The target is an antibiotic biosynthesis monooxygenase from Actinomycetota, possibly a single domain of it.

Target sequence: MSGRIMFATMKTQPGKRAALVEAFAQMFESAAGEDGTLAYVLVEADDDPDTLYMWEHYTDQAAMDTHMASDALAALHGALGEYLADGGAVTGTIVRSI

Starting nanobody, numbered sequentially along the chain: QVQLQESGGGTVQPGGSLKLSCSAAPEIARNIEVMGWFRQAPGQEREFVAGILWESGTTYYADSVKGRFTISRDNAMNAVYLQMNSVKAEDTAVYYCAAWVVRRRGGSMSFRVYWGQGTQVTVSS

Co-folded model of the target and the binder:
Amino acid sequence: MSGRIMFATMKTQPGKRAALVEAFAQMFESAAGEDGTLAYVLVEADDDPDTLYMWEHYTDQAAMDTHMASDALAALHGALGEYLADGGAVTGTIVRSI
Amino acid sequence: QVQLQESGGGTVQPGGSLKLSCSAAPEIARNIEVMGWFRQAPGQEREFVAGILWESGTTYYADSVKGRFTISRDNAMNAVYLQMNSVKAEDTAVYYCAAWVVRRRGGSMSFRVYWGQGTQVTVSS
Repeated sequence: MSGRIMFATMKTQPGKRAALVEAFAQMFESAAGEDGTLAYVLVEADDDPDTLYMWEHYTDQAAMDTHMASDALAALHGALGEYLADGGAVTGTIVRSI
Repeated sequence: QVQLQESGGGTVQPGGSLKLSCSAAPEIARNIEVMGWFRQAPGQEREFVAGILWESGTTYYADSVKGRFTISRDNAMNAVYLQMNSVKAEDTAVYYCAAWVVRRRGGSMSFRVYWGQGTQVTVSS
């Protein structure tokens, strides 16, 4: 299946990883209702207690734009400063999958 | 180096008003997506107060301050303000300005939260 992906790394404030995971709960409920969001996967890093990864799969760019404009994400961004220190993301297009 | 500078803190009577200001250094100002205010009272965790999306101007408030506090921005001055009205004893705290900064290059982005040093607000009767 083709589509757009986003692969994100989030570095949390020291000791705040579990709190940030909990803060994502409402975002996951919202994402579950987005028809164009095919996967939304939050991952705790094995060897770094202050790192989370996010893997996101969207049907197309418009679906990604819809998710990025959602009220749930905006609300999460308003609260993230207490939990998140920095991070980054890359995007791409799937060229092959099984 | 200081990237966010708060001002305007002080002592105010219950029911009174106070306005806080926060300015962003040029190094981060061009890439701000969200600015906001948090506060921390003695013995408490830091809590969200109010936020504003930089481009749209959309605002968000903690329930405890809705109707009493107003966040606003001045994009030309790279500043955010918190108008505190009808203040209560429970509003006593150190108030911190925060900025969510995003830099995009091609198909990647980086993001970081910057914090100010804090300004004390004391509501005393």

All structures and binding outcomes here are predictions, with no experimental measurement behind them.

## Candidate 1

V34A/R112K is predicted to weaken binding relative to the starting nanobody, our first baseline. It trims a hydrophobic side chain in CDR1 and exchanges one positive residue for another in CDR3. Neither version is placed reliably on the target, so there are no contacts to explain the loss.

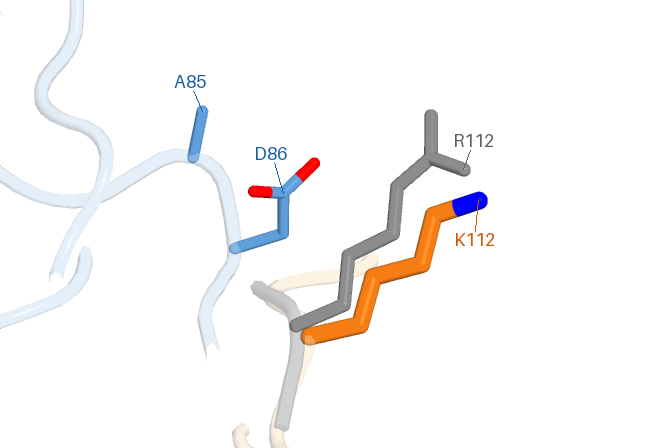
R112K near target Ala85 and Asp86, with the old side chain in gray, the new one in orange and target residues in blue. Throughout, dashed lines are the polar contacts of just the one model drawn; the discussion ignores those that don't recur across predictions.

## Candidate 2

With L53F/F111W, the predicted effect is negative. Both substitutions add aromatic bulk, in CDR2 and CDR3 respectively, but how the nanobody docks remains unresolved.

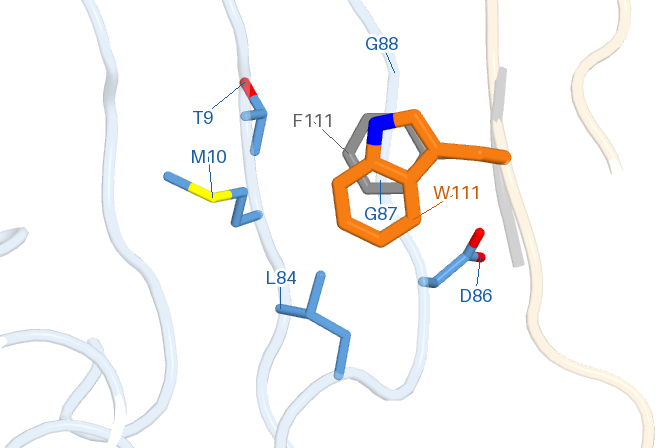
F111W with target Thr9, Met10, Leu84 and Asp86 to Gly88.

## Candidate 3

S110G/V113I leaves predicted binding about the same. Glycine allows the CDR3 backbone more freedom and isoleucine adds a carbon to valine, yet no dependable binding mode emerges. The baseline stays.

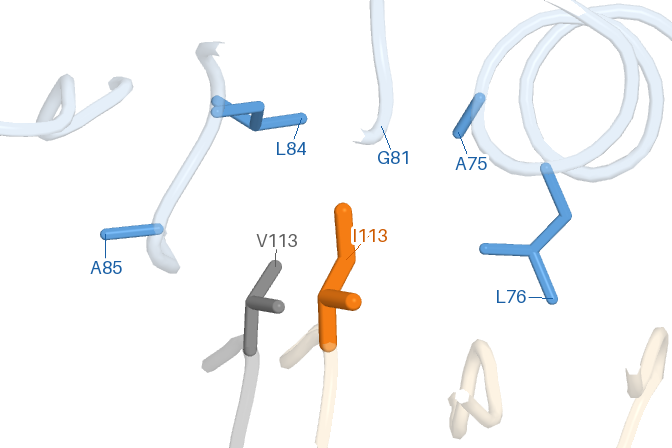
V113I with target Ala75, Leu76, Gly81, Leu84 and Ala85.

## Candidate 4

M109R/F111Y comes out behind in the prediction. Two hydrophobic CDR3 side chains become more polar, one taking a charge and the other a hydroxyl. With the placement still uncertain, I cannot say which matters.

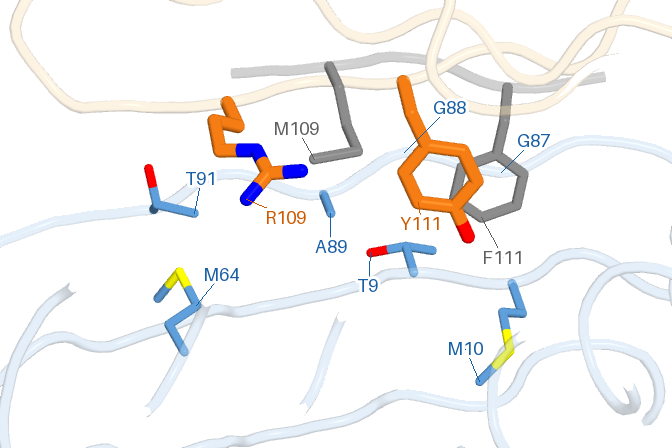
M109R and F111Y with target Thr9, Met10, Met64, Gly87 to Ala89 and Thr91.

## Candidate 5

For S108T/F111W/V113W, the modelled interaction is essentially unchanged. CDR3 gains a methyl group and two large indole rings without settling on the target. The substitutions could be individually neutral or could offset one another, and none is kept.

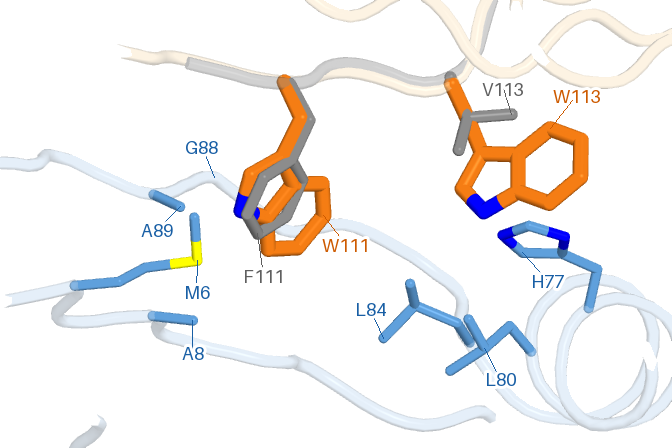
F111W and V113W, with the old binder laid onto the new pose, among target Met6, Ala8, His77, Leu80, Leu84, Gly88 and Ala89.

## Candidate 6

The modelled interaction gets weaker with R112F/V113I. This pair removes a positive charge and makes CDR3 more hydrophobic, but the docking is again too uncertain to supply a reason.

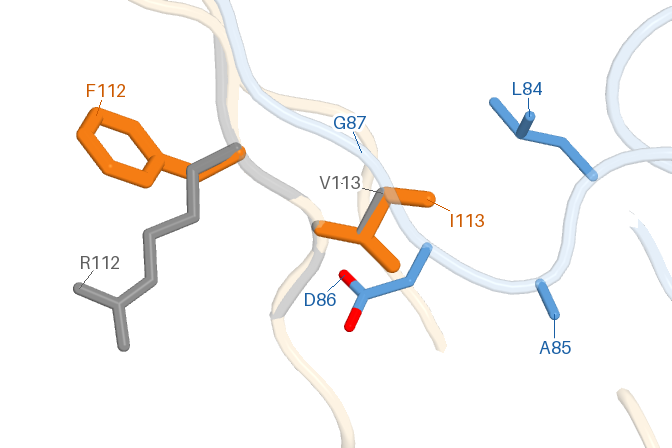
R112F and V113I, with the old binder laid onto the new pose, beside target Leu84 to Gly87.

## Candidate 7

F111L/V113F is predicted to weaken binding. In effect, it moves a phenyl ring two positions along CDR3 and leaves leucine in its place. No trustworthy contacts appear before or after.

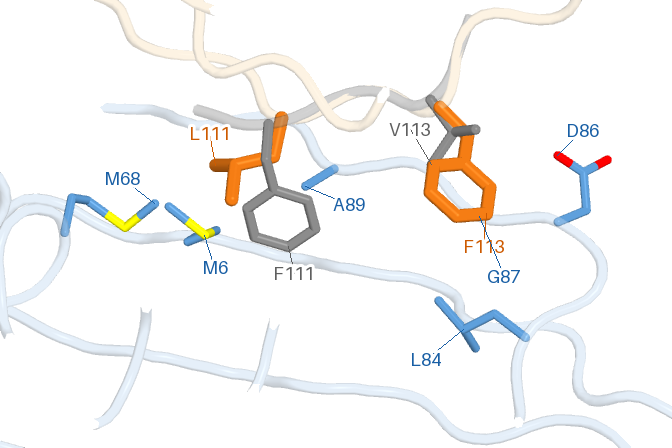
F111L and V113F, with the old binder laid onto the new pose, among target Met6, Met68, Leu84, Asp86, Gly87 and Ala89.

## Candidate 8

Y60S/F111L has a negative predicted effect. It removes an aromatic ring from each of CDR2 and CDR3, and the complex remains poorly defined. No candidate replacing the binder's Phe111 has helped so far, although each has carried other substitutions too.

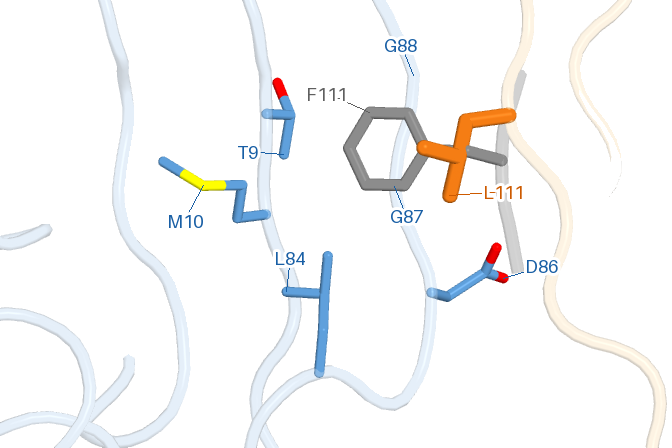
F111L with target Thr9, Met10, Leu84 and Asp86 to Gly88.

## Candidate 9

With W100F/V113W, both in CDR3, the modelled interface improves greatly, and this becomes the baseline. The previously unplaced nanobody now docks in a defined way. Its Trp113 lies against target Leu80, Gly81 and Leu84 and hydrogen-bonds to the Leu80 backbone, while its own main chain pairs with Ala85 in the following strand. The binder's Phe100 only grazes target His77 and Leu84.

Tryptophan plausibly suits this helix end: glycine leaves room for a broad ring, the leucines offer hydrophobic surface, and the indole NH can donate to a carbonyl. Still, Trp113 brought no net gain in candidate 5, so the smaller ring at 100 or the retained Phe111 may matter as well.

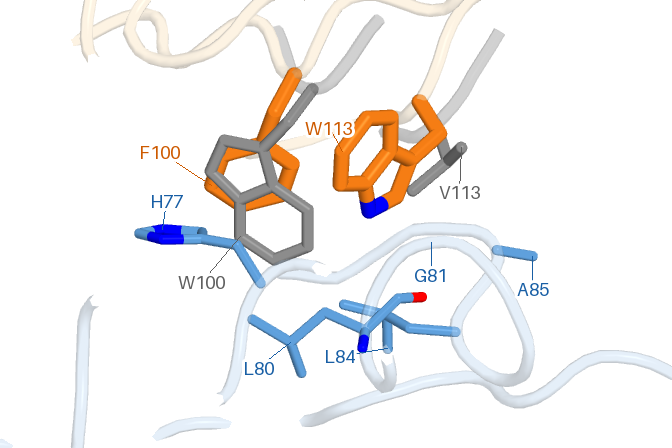
W100F and V113W with target His77, Leu80, Gly81, Leu84 and Ala85.

## Candidate 10

V34L/Y60W comes out far behind in the prediction. In CDR1, Leu34 touches target His77 just as valine did. In CDR2, Tyr60 rested on target Ala74, whereas Trp60 spreads over Ala74, Ala75 and Gly78 and hydrogen-bonds to the Ala75 backbone. These added contacts do not explain the loss, and they show that touching more of a helix need not make a better design.

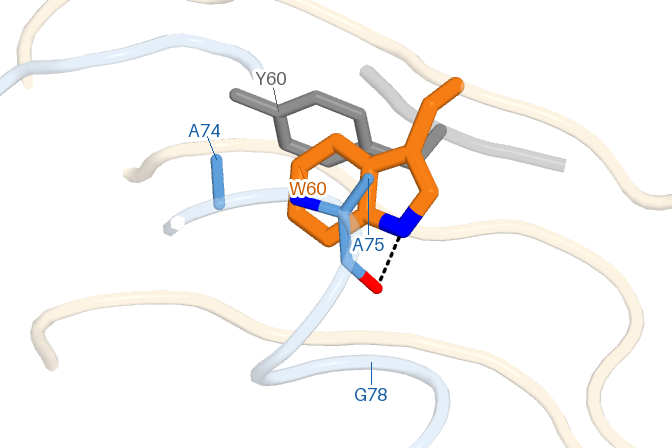
Y60W with target Ala74, Ala75 and Gly78.

## Candidate 11

V34H/Y60S/W113V is predicted to weaken binding sharply. The binder's His34 still meets target His77, but Ser60 no longer holds tyrosine's contact with Ala74. Val113 keeps the main-chain pairing with target Ala85 and still touches Gly81 and Leu84, yet loses both the packing and the hydrogen bond with Leu80. The shortened side chains probably leave the helix less well covered, though the cost cannot be divided among the substitutions.

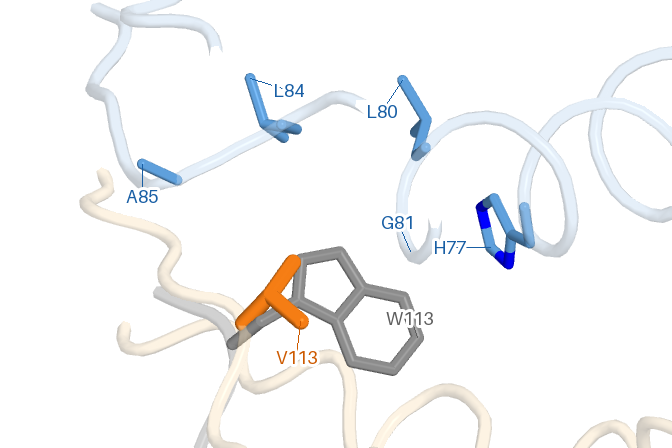
W113V with target His77, Leu80, Gly81, Leu84 and Ala85.

## Candidate 12

Under F111W/W113V, the modelled interface deteriorates severely, and the nanobody no longer has a reliable placement. In the baseline, its Phe111 nestles among target Met10, Leu84, Asp86, Gly87 and Gly88, with a main-chain hydrogen bond to Gly87. Those contacts go, along with the hold of Trp113 on the helix end. Since the preceding candidate stayed docked with Val113, I suspect the larger ring at 111 contributes to the loss.

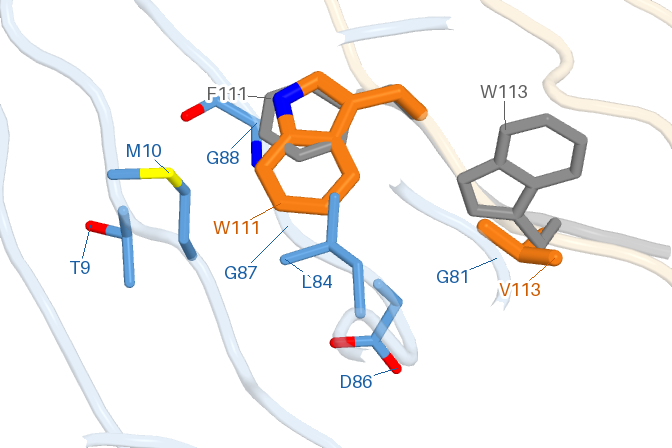
F111W and W113V with target Thr9, Met10, Gly81, Leu84 and Asp86 to Gly88.

## Candidate 13

W54V/Y60I/S108T is predicted to strengthen binding, and all three substitutions enter the baseline. In CDR2, position 54 has no lasting contact with the target as either tryptophan or valine, while Ile60 takes over tyrosine's contact with Ala74. In CDR3, Ser108 lay against target Val90, and Thr108 only brushes Ala89 and Val90. A compact aliphatic residue at 60 may suit the alanine-bearing helix face, but the contacts offer no clear account of the gain.

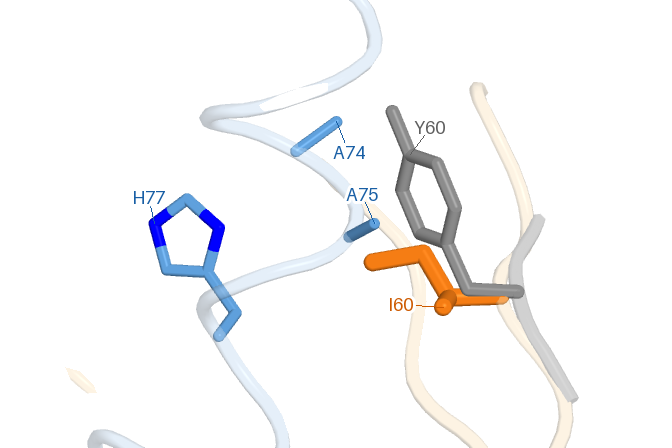
Y60I with target Ala74, Ala75 and His77.

## Candidate 14

With E33Y/V34F in CDR1, the modelled interaction gets stronger, and the pair joins the baseline. The binder's Glu33 had no stable partner. Tyr33 now reaches target His77, and Phe34 maintains the contact valine made there. Elsewhere, the binder's Ile60 extends to target Ala75 and its Phe100 settles against Leu84. Aromatic rings make good partners for an imidazole, so I read this as better enclosure of His77 and a snugger overall fit, without crediting either substitution alone.

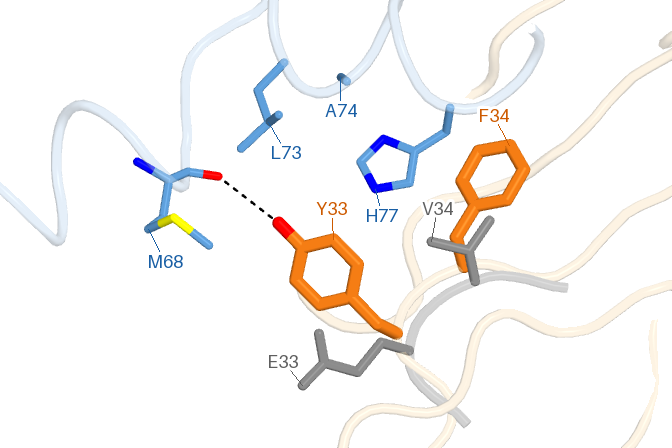
E33Y and V34F with target Met68, Leu73, Ala74 and His77.

## Candidate 15

The predicted effect of Y33K/F34P is strongly negative. Both CDR1 rings that lay against target His77 are gone, and the docking becomes uncertain altogether. Lysine offers a flexible, charged chain in place of a flat surface, while proline restricts the backbone and lacks an amide hydrogen. Lost packing, a distorted loop or both could be responsible.

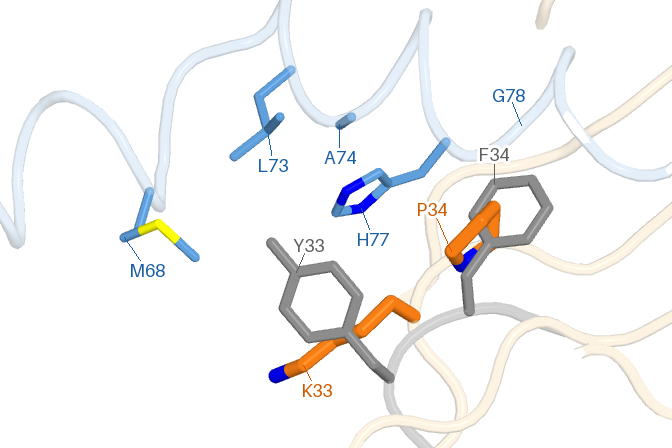
Y33K and F34P with target Met68, Leu73, Ala74, His77 and Gly78.

## Candidate 16

F111Y/R112K, a conservative pair in CDR3, comes out far behind in the prediction. Tyr111 keeps the contacts with target Leu84 and Asp86 to Gly88, including the main-chain bond to Gly87, but trades packing against Met10 for a hydrogen bond to the Thr9 backbone. Lys112 lies against target Asp86 as arginine did. The binder also gains a hydrogen bond from framework Arg46 to the target's Gly81 backbone and a contact between Met109 and target Met6.

The hydroxyl may displace the ring from a hydrophobic site, with the new bonds failing to compensate. The lysine could contribute too.

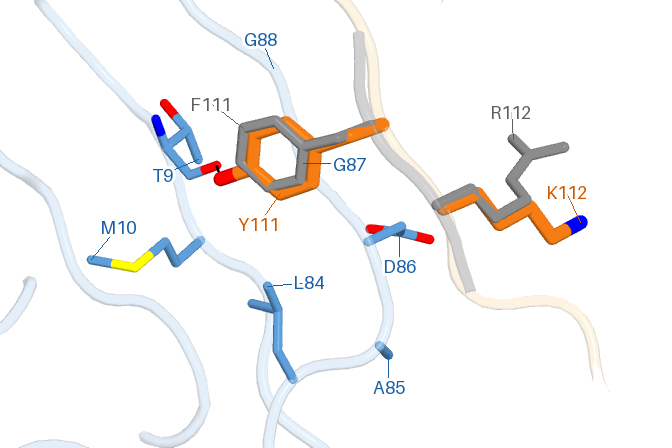
F111Y and R112K with target Thr9, Met10 and Leu84 to Gly88.

## Candidate 17

With Y33F/F34W, the modelled interface deteriorates markedly. Both CDR1 residues still touch target His77. Phe33 also reaches Met68 and Leu73, and Trp34 hydrogen-bonds to the Ala74 backbone. The binder's Phe38, Leu53 and Phe111 pick up target Gly78, Ala69 and Ala89, respectively. However, its Phe100 and Phe111 both lose target Leu84, and Phe111 also loses Met10. The reshaped CDR1 seems to shift the nanobody, gaining local contacts at the expense of hydrophobic packing by CDR3.

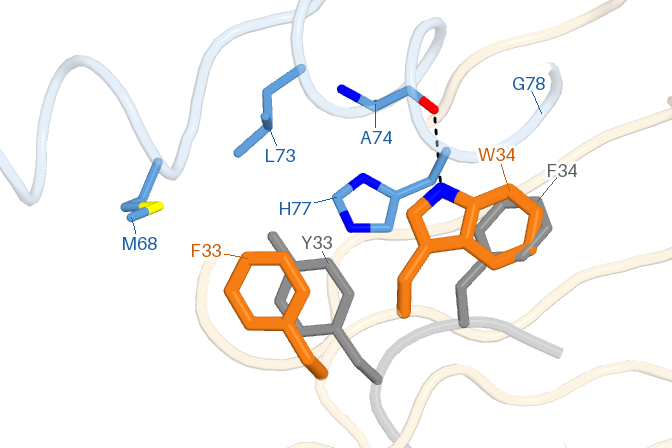
Y33F and F34W with target Met68, Leu73, Ala74, His77 and Gly78.

## What the predictions favor

The best design is candidate 14, carrying E33Y/V34F/W54V/Y60I/W100F/S108T/V113W. It comes out far ahead of the start in the prediction, with a confidently modelled interface.

Final sequence: QVQLQESGGGTVQPGGSLKLSCSAAPEIARNIYFMGWFRQAPGQEREFVAGILVESGTTIYADSVKGRFTISRDNAMNAVYLQMNSVKAEDTAVYYCAAFVVRRRGGTMSFRWYWGQGTQVTVSS

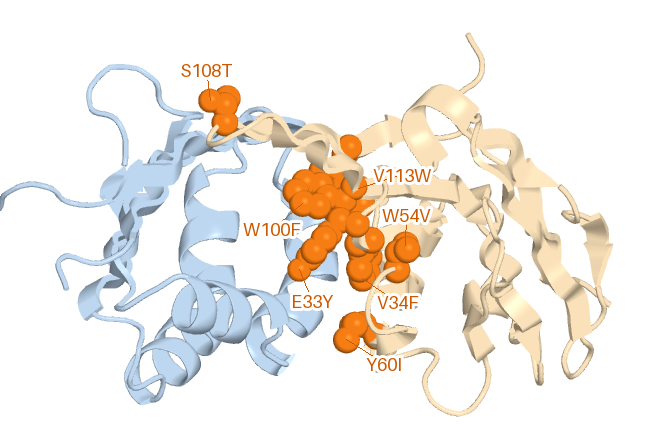
The whole final complex, with the target in pale blue, the binder in pale orange and side chains that differ from the start as orange spheres.

The predictions favor a CDR3 that runs along the target's strand from Ala85 to Thr91. Binder Gly107, Met109, Phe111 and Trp113 make main-chain hydrogen bonds to target Thr91, Ala89, Gly87 and Ala85, respectively, while Arg112 lies against Asp86. The preferred side chains here are aromatic: phenylalanine at 111 reaching target Met10 and Leu84, tryptophan at 113 covering Leu80, Gly81 and Leu84, and phenylalanine at 100 also meeting Leu84.

Along the target's helix, the favored arrangement has binder Tyr33 and Phe34 against His77, and aliphatic Leu53 and Ile60 over the Ala74 and Ala75 patch. The nanobody's framework completes the surface, with Phe38, Phe48 and Trp115 covering target Gly78, Gly81 and Glu82 between them, and Glu45 forming a salt bridge to target Lys16. These framework positions were never varied, so their preferences are untested.

Because substitutions always came in groups, the cautions are inferences. The predictions argue against replacing the binder's Phe111, shrinking Trp113, putting serine or tryptophan at 60, and either removing the CDR1 rings or exchanging them for Phe33 and Trp34. Above all, they disfavor extra contacts or hydrogen bonds that come at the cost of packing against target Met10 and Leu84.